# Mutating a minibinder against 2'-phosphotransferase

The target was a 2'-phosphotransferase from Neoptera.

Target sequence: MSTNDVFLSKTLSWLLRHSAATEGLSLTPEGFAPVSEVLNHRQLRGKFTVEDIQRIVESNNKQRFFLRQNGAILEIRANQGHSMQVTELELASYLNDPNVDVVHGTFFRNLDAIKRIGLSRMSRNHIHFTRDLALIRKNVQVLIYIDVAKALSDGIKFYMSSNGVILSPGNEKGILEPKYFWKIVKR

Starting binder, a 68-residue miniprotein: DEFEEAKAFAKRLLAEDPELAEFLENGQKDVELAAELLEERGVSSDDPKFIMIIMYYWDPDDDDWFDN

The predicted pose of the binder on its target:
Amino acid sequence: MSTNDVFLSKTLSWLLRHSAATEGLSLTPEGFAPVSEVLNHRQLRGKFTVEDIQRIVESNNKQRFFLRQNGAILEIRANQGHSMQVTELELASYLNDPNVDVVHGTFFRNLDAIKRIGLSRMSRNHIHFTRDLALIRKNVQVLIYIDVAKALSDGIKFYMSSNGVILSPGNEKGILEPKYFWKIVKR
Amino acid sequence: DEFEEAKAFAKRLLAEDPELAEFLENGQKDVELAAELLEERGVSSDDPKFIMIIMYYWDPDDDDWFDN
Repeated sequence: MSTNDVFLSKTLSWLLRHSAATEGLSLTPEGFAPVSEVLNHRQLRGKFTVEDIQRIVESNNKQRFFLRQNGAILEIRANQGHSMQVTELELASYLNDPNVDVVHGTFFRNLDAIKRIGLSRMSRNHIHFTRDLALIRKNVQVLIYIDVAKALSDGIKFYMSSNGVILSPGNEKGILEPKYFWKIVKR
Repeated sequence: DEFEEAKAFAKRLLAEDPELAEFLENGQKDVELAAELLEERGVSSDDPKFIMIIMYYWDPDDDDWFDN
């Protein structure tokens, strides 16, 4: 992926996941913004085209974005990672099978805090996990495996997003507590 | 090129500014405070450096970022 495509992808993520309200972008309840509004943003205006957006969405191996045609308006959303409230974001299914691997990747510098406090969704709607280690960033140093059976029995919910990423709101404080970490692997 | 320079700048700034790095890595994802902190450091929200600095930590799929 070219450096221009990396910048476009990161700017899309920043706008759609984090800054839409601050930047004056109109999101639907499902998280969609008009592509024309996104391309007119000061970071992108005059630099990228609809074809660049289509290429990024189509070629992205993690399916970070989704395009739809809503009448005459082409719209885009981020599929996960939102820090904003997206009250009608459709989750594909509940995860009820305790035998599915649920793994969070992180760095050594975060591990002490995570062991003390747990995993926090912070300002996002969900904590992010994967069942597929190939999707974990190459430079990730620590893998935290979740005791899914214990978490489910305690009422913690897990969902699979439309692109197969596993999401949890955590407990009522937005935290997945350390008592649910059954294996921590350093690599 | 402009985006490679912004990426290099982001790495250097975050290495040299532990307060900013700590906020972006471990703090609340407060868009307005992040913008204010970057303005204090001379980085305008119009500058590609702005995106590269903030999304150094805030993008969960930034493994392409570190290896590119």

All structures and binding effects here come from calculation rather than measurement.

## Pro48 to Ile, Trp65 to Lys

In the starting binder, Pro48 rested against target Phe7 and Trp65 against target Lys10. Replacing both was predicted to diminish binding sharply, and no reliable binding mode emerged. Isoleucine may have disturbed the binder's fourth helix, or the new lysine may have been repelled by target Lys10.

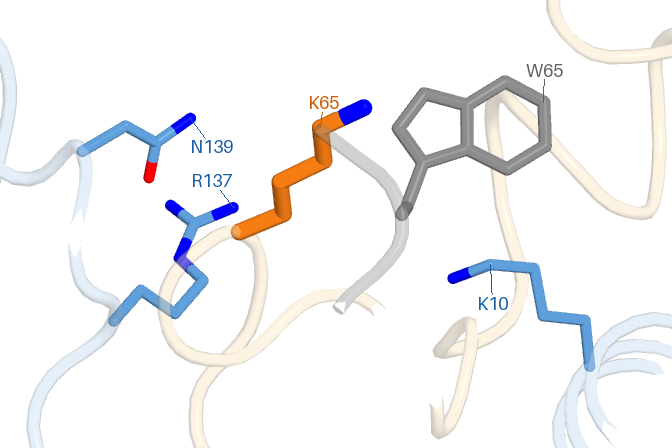
Trp65 to Lys near target Lys10, Arg137 and Asn139, with the old side chain gray, the new one orange and target residues blue. The close-ups each come from a single predicted structure, whose polar contacts are dashed; a bond that most other predictions lack is treated as absent in the text.

## Gln28 to Glu, Phe66 to Asp

Binder Gln28 hydrogen-bonded to the backbone of target Ser123, while Phe66 had no regular partner. The calculation favored this mutant, which became the baseline.

Neither new side chain held onto the target. Instead the binder shifted, and its Asp59 gained a backbone hydrogen bond to target Lys10 and a salt bridge to target Arg64. Extra negative charge may have suited this basic surface, though neither mutation can be credited alone.

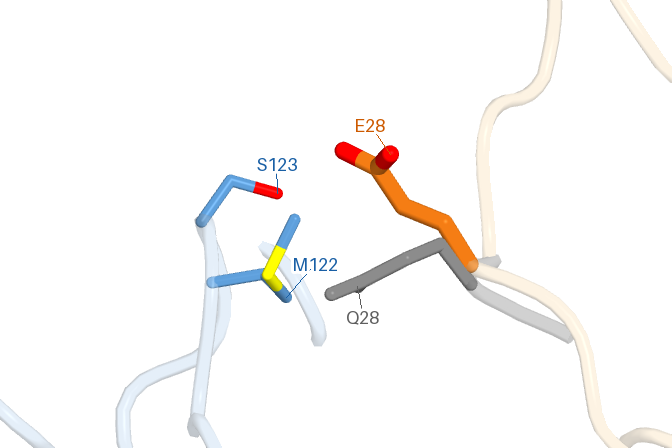
Gln28 to Glu beside target Met122 and Ser123.

## Glu4 to Asp, Asp46 to His, Pro60 to Glu, Asp62 to Val

Binder Glu4 hydrogen-bonded to target Thr3, Asp46 and Asp62 formed salt bridges with target Arg42 and Lys10 respectively, and Pro60 was free. The mutant was a much poorer predicted binder.

Asp4 kept the hydrogen bond, but His46 merely leaned on the arginine, and Glu60 and Val62 only grazed the target. Giving up both salt bridges was probably costly.

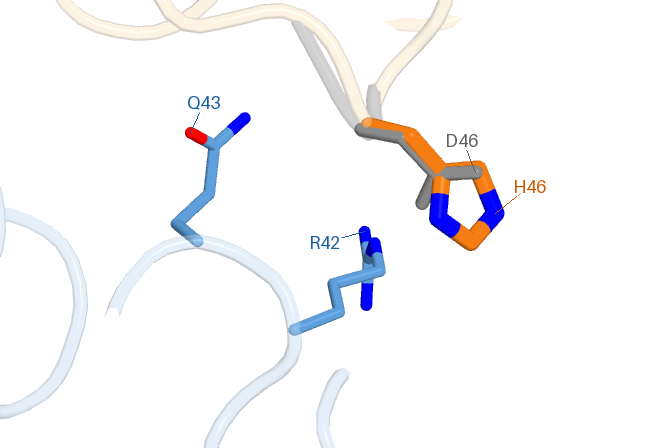
Asp46 to His beside target Arg42 and Gln43.

## Glu22 to Tyr, Pro48 to Ile

This pair replaced the binder's Glu22, which had no lasting contact, and Pro48, which lay against target Phe7. It was strongly disfavored by the calculation and could not be placed reliably. Both mutants carrying Ile48 behaved this way, casting suspicion on the loss of proline.

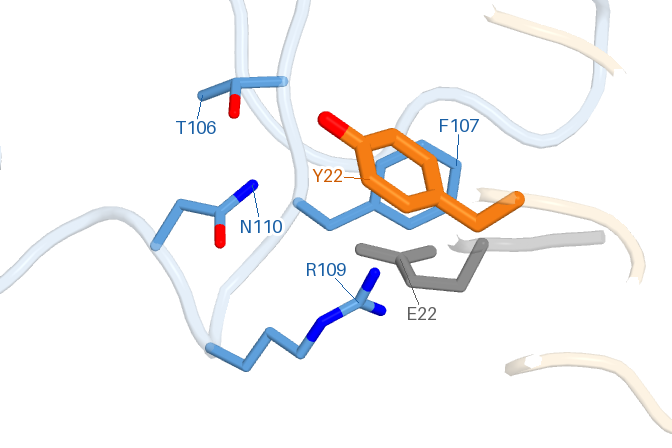
Glu22 to Tyr near target Phe107, Arg109 and Asn110.

## Val31 to Tyr, Ala35 to Glu, Met52 to Phe, Tyr56 to Arg

Binder Val31 sat against target His18 and Ser19, and Met52 against target Phe7; Ala35 and Tyr56 were unengaged. By the score, the mutant was inferior to the baseline.

Tyr31 hydrogen-bonded to target His18 and Phe52 reached target Lys10, but binder Lys29 and Trp58 left the histidine. Arg56 also came close to target Arg137, so crowding and charge repulsion may both have contributed.

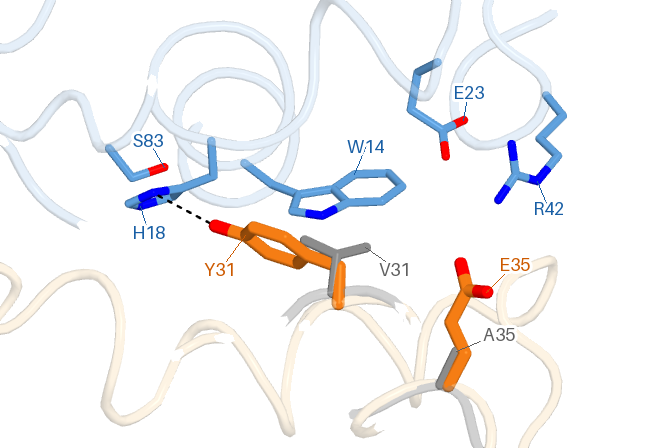
Val31 to Tyr and Ala35 to Glu near target Trp14, His18 and Arg42.

## Phe3 to Glu, Tyr57 to Phe

Binder Phe3 nestled among target Thr3, Asn4, Phe7 and Phe48, whereas Tyr57 made no consistent contact. Predicted binding fell steeply, with no dependable pose. The likelier cause was putting a carboxylate in a partly aromatic niche, since the other mutation only removed a hydroxyl.

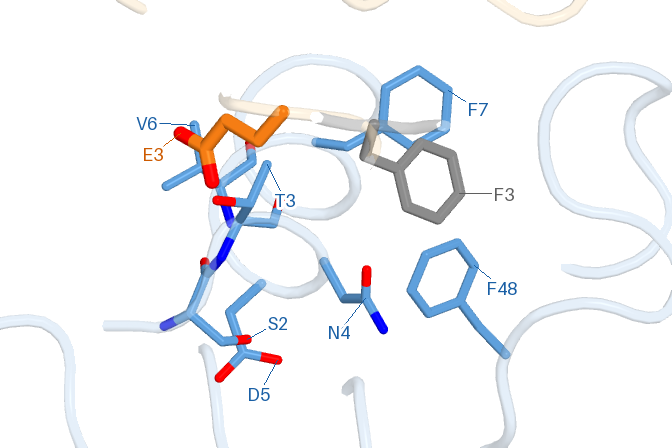
Phe3 to Glu among target Thr3, Asn4, Phe7 and Phe48.

## Ala21 to Leu, Trp65 to Asn

Of these binder residues, only Trp65 touched the target, at Lys10. The calculation heavily disfavored the pair. Neither replacement found a partner, and binder Asp59 lost its links to target Lys10 and Arg64. The broad indole may have helped position the binder's acidic tail.

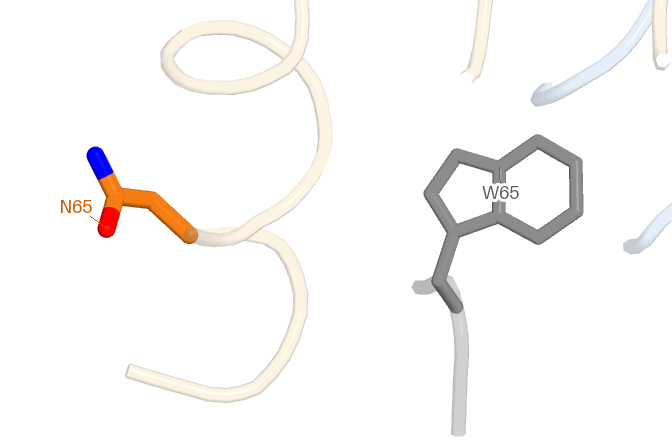
Trp65 to Asn, with no target residue near enough to draw.

## Glu22 to Ile, Lys29 to Phe, Asp47 to Glu, Tyr56 to Asp

Binder Lys29 lay against target His18, and the backbone of Asp47 bonded to target Gln43; Glu22 and Tyr56 had no steady partners. Together these mutations were predicted to diminish binding greatly.

Glu47 kept the backbone bond, Ile22 met target Asn110 and Ile114, Phe29 reached target Ser83 and Arg137, and Asp56 paired with target Arg109. These gains apparently did not offset a shift that again separated binder Asp59 from target Lys10 and Arg64.

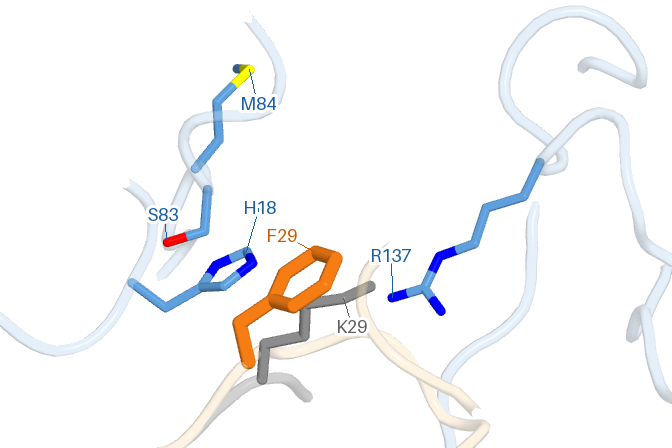
Lys29 to Phe near target His18, Ser83 and Arg137.

## Glu28 to Pro, Val31 to Thr, Ala35 to Arg, Tyr56 to Pro

Among these binder residues, only Val31 was engaged, with target His18 and Ser19. The mutant was about level by the score, and the baseline stayed.

Thr31, similar in size to valine, hydrogen-bonded to target Trp14 and Ser19, while the other replacements made little or no contact. Those bonds perhaps balanced lost packing by binder Ile51 and Met55.

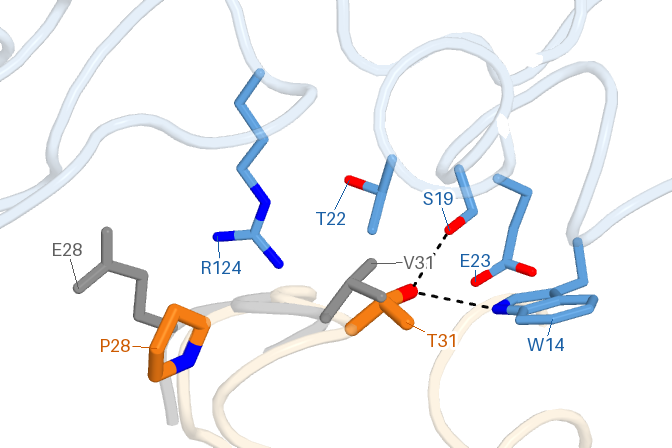
Val31 to Thr and Glu28 to Pro near target Trp14, Ser19 and Arg124.

## Glu28 to Pro, Val31 to Glu

Again the binder's free Glu28 was changed along with Val31, the neighbor of target His18 and Ser19. The result was a far poorer predicted binder.

Glu31 formed a salt bridge with target Arg42 but also approached target Glu23, a like charge, and Pro28 only brushed target Met122. Because Pro28 had been tolerated in the preceding mutant, the glutamate was the stronger suspect.

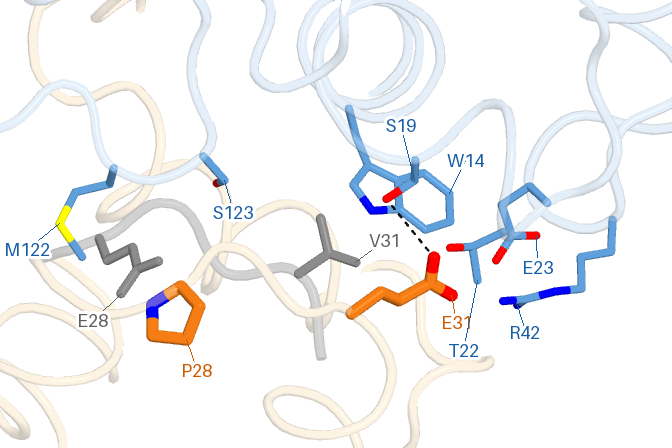
Val31 to Glu and Glu28 to Pro near target Glu23, Arg42 and Met122.

## Glu22 to Leu, Glu28 to Met

Neither binder glutamate had a stable target contact. Exchanging them for hydrophobic residues was disfavored by the calculation. Leu22 stayed free and Met28 made a backbone hydrogen bond to target Arg124, but binder Asp59 lost its salt bridge to target Arg64. Reduced negative charge may have mattered.

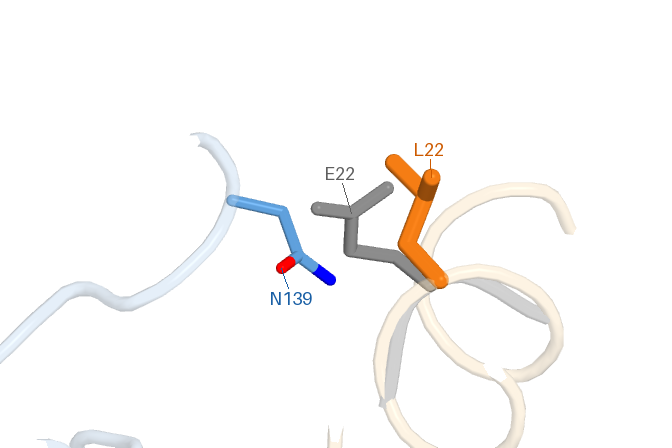
Glu22 to Leu near target Asn139.

## Phe3 to Ala, Pro60 to Ala, Asp61 to Asn, Asp64 to Gln

Binder Phe3 filled its niche by target Phe7 and Phe48, Asp61 had a backbone bond to target Lys62, Asp64 touched target Val6, and Pro60 was free. This mutant proved inferior by the score.

Ala3 still touched target Thr3 and Asn4 but reached neither phenylalanine, and the loop replacements made glancing contacts at most. Lost aromatic packing and lost charge were both plausible causes.

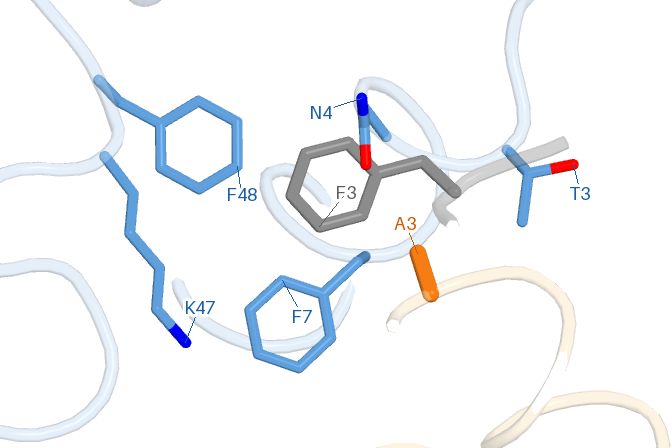
Phe3 to Ala beside target Thr3, Asn4, Phe7 and Phe48.

## Glu4 to Asp, Glu25 to Lys, Met52 to Phe, Met55 to Glu

Binder Glu4 bonded to target Thr3, Glu25 was free, Met52 touched target Phe7, and Met55 lay across target Lys10, Ser13, Trp14 and His18. The combination was predicted to boost binding and became the baseline.

Asp4 preserved the bond and Lys25 stayed free. Phe52 covered target Phe7 and Lys10, while Glu55 packed against target Lys10 and Trp14, keeping a backbone bond to the lysine. An aromatic ring and a nearby acid plausibly suited this patch. However, Asp4 and Phe52 had each appeared in poorer mutants, and no single mutation was isolated.

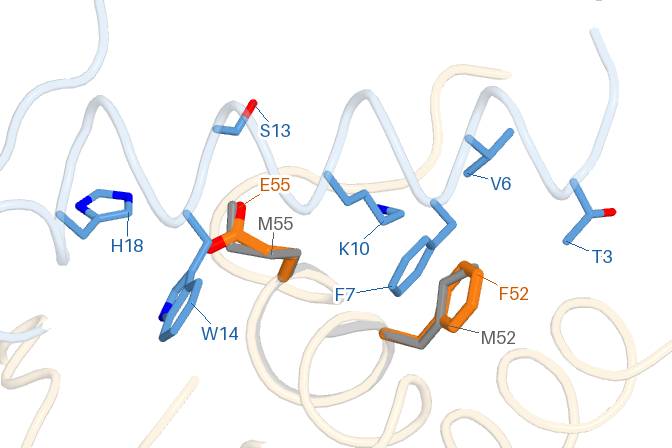
Met55 to Glu and Met52 to Phe near target Phe7, Lys10 and Trp14.

## Phe3 to Glu, Glu55 to Met

Binder Phe3 still adjoined target Phe7 and Phe48, and Glu55 lay on target Lys10 and Trp14. The calculation strongly disfavored changing them.

Met55 recovered its old packing, but Glu3 left the niche, and neighboring binder Glu2 and Asp4 lost target Lys47 and Thr3 respectively. This suggested that Phe3 anchored the start of the first helix.

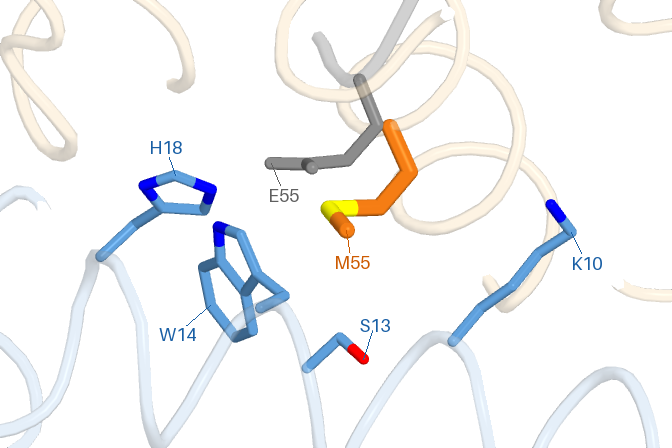
Glu55 to Met beside target Lys10, Ser13, Trp14 and His18.

## Asp59 to Tyr, Trp65 to His

Binder Asp59 bridged target Arg17 and Arg64 and hydrogen-bonded to target Lys10 and Ser13. Trp65 now rested on target Met1 and Asn60. The mutant was far inferior by the score.

Tyr59 only packed against target His18, and His65 had no steady partner. A neutral ring could not replace a carboxylate between arginines, which probably explained part of the decline.

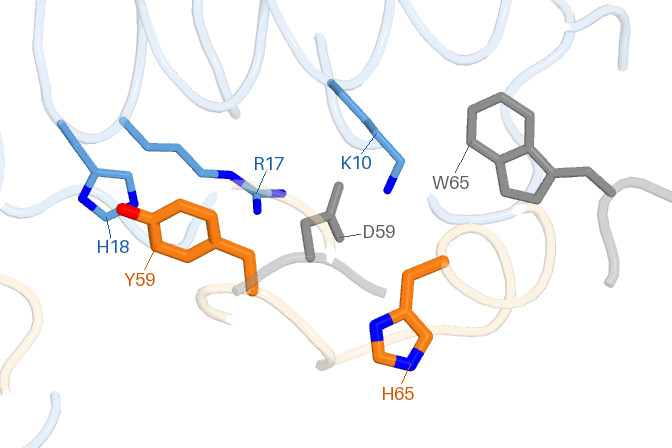
Asp59 to Tyr and Trp65 to His near target Lys10, Arg17 and His18.

## Phe3 to Trp, Val31 to His, Asp47 to Leu, Trp65 to Glu

Binder Phe3 occupied its niche, Val31 touched target His18 and Ser19, Asp47 bonded to target Gln43, and Trp65 met target Met1 and Asn60. These mutations were predicted to diminish binding severely.

Leu47 retained the backbone bond, His31 traded target His18 for Trp14, and Glu65 was unengaged. Trp3 moved to target Lys10, perhaps being too bulky for the niche.

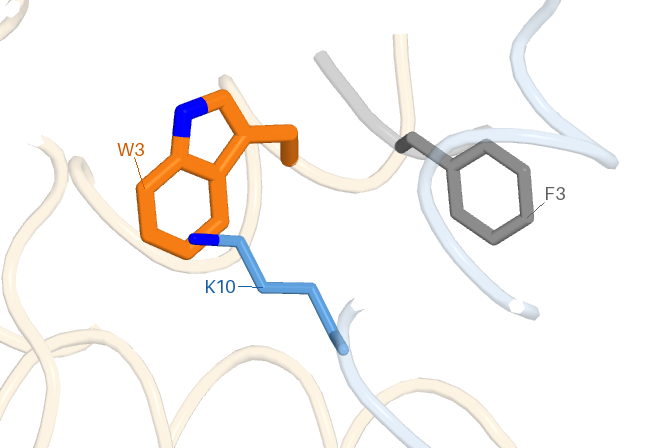
Phe3 to Trp beside target Lys10.

## Lys29 to Ile, Glu55 to Asn, Pro60 to Arg, Asp64 to Phe

Binder Lys29 touched target His18 and Ser83, and Glu55 target Lys10 and Trp14; Pro60 and Asp64 only skimmed the surface. This was a poorer predicted binder.

Ile29 kept its packing and Phe64 met target Val6 and Lys10, but Asn55 lost target Trp14 and Arg60 approached target Arg137. Removing acids while adding an arginine probably suited this basic region poorly.

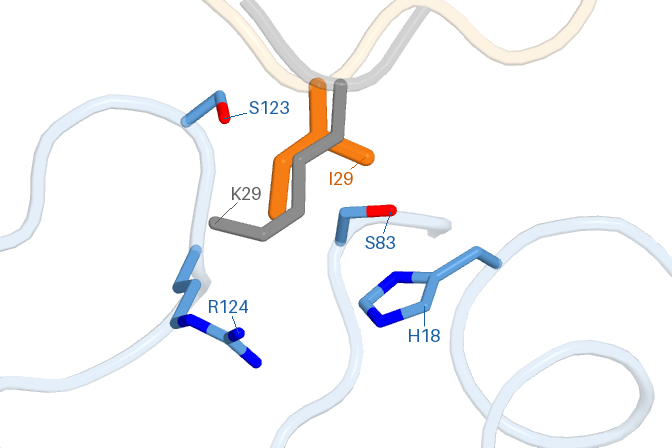
Lys29 to Ile near target His18, Ser83 and Ser123.

## Phe52 to Gln, Asp64 to Ser

Binder Phe52 covered target Phe7 and Lys10, while Asp64 just brushed target Asn61. The pair was greatly disfavored by the calculation, leaving no trustworthy pose. Since methionine and phenylalanine had both been accommodated at position 52, polar glutamine was the likelier cause.

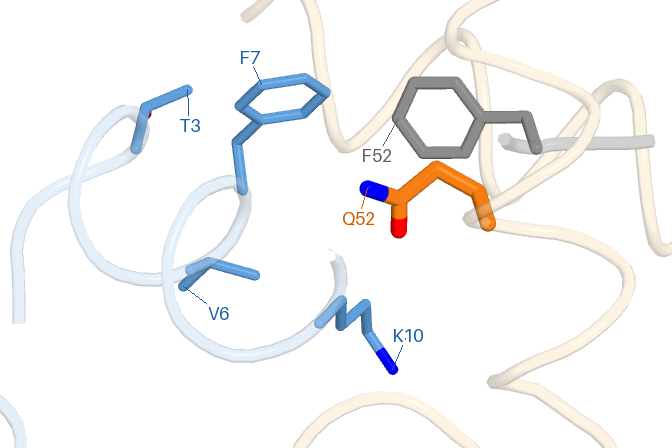
Phe52 to Gln near target Val6, Phe7 and Lys10.

## The resulting design and the target's preferences

The best design carried Glu4 to Asp, Glu25 to Lys, Gln28 to Glu, Met52 to Phe, Met55 to Glu and Phe66 to Asp. It was a far better predicted binder than the start, with a confidently modelled interface.

Final sequence: DEFDEAKAFAKRLLAEDPELAEFLKNGEKDVELAAELLEERGVSSDDPKFIFIIEYYWDPDDDDWDDN

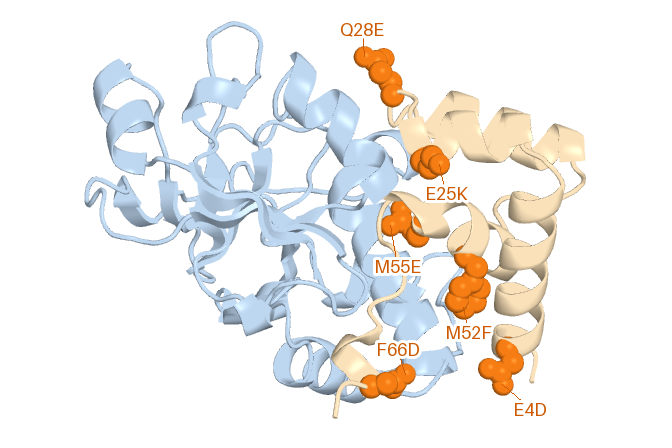
The final complex, with the target pale blue, the binder pale orange and the mutated side chains as orange spheres.

The predictions favored nonpolar packing around target Phe7 and Trp14, supplied by binder Phe3, Pro48, Phe50, Ile51 and Phe52. Near target His18 and Ser19, they preferred a compact, uncharged residue at binder position 31, valine or possibly threonine. Binder Trp65 also seemed worth keeping, since every mutant lacking it fared much worse.

Around that core, the calculations favored binder acids facing the target's basic residues: Asp46 at Arg42, Asp59 at Arg17 and Arg64, Glu55 and Asp61 at Lys10, and Asp62 at Arg64. They argued against replacing Phe3 or Pro48, making position 52 polar, stripping acids from the tail, or placing arginine near target Arg137. Because mutations always came in groups, these preferences remain inferences.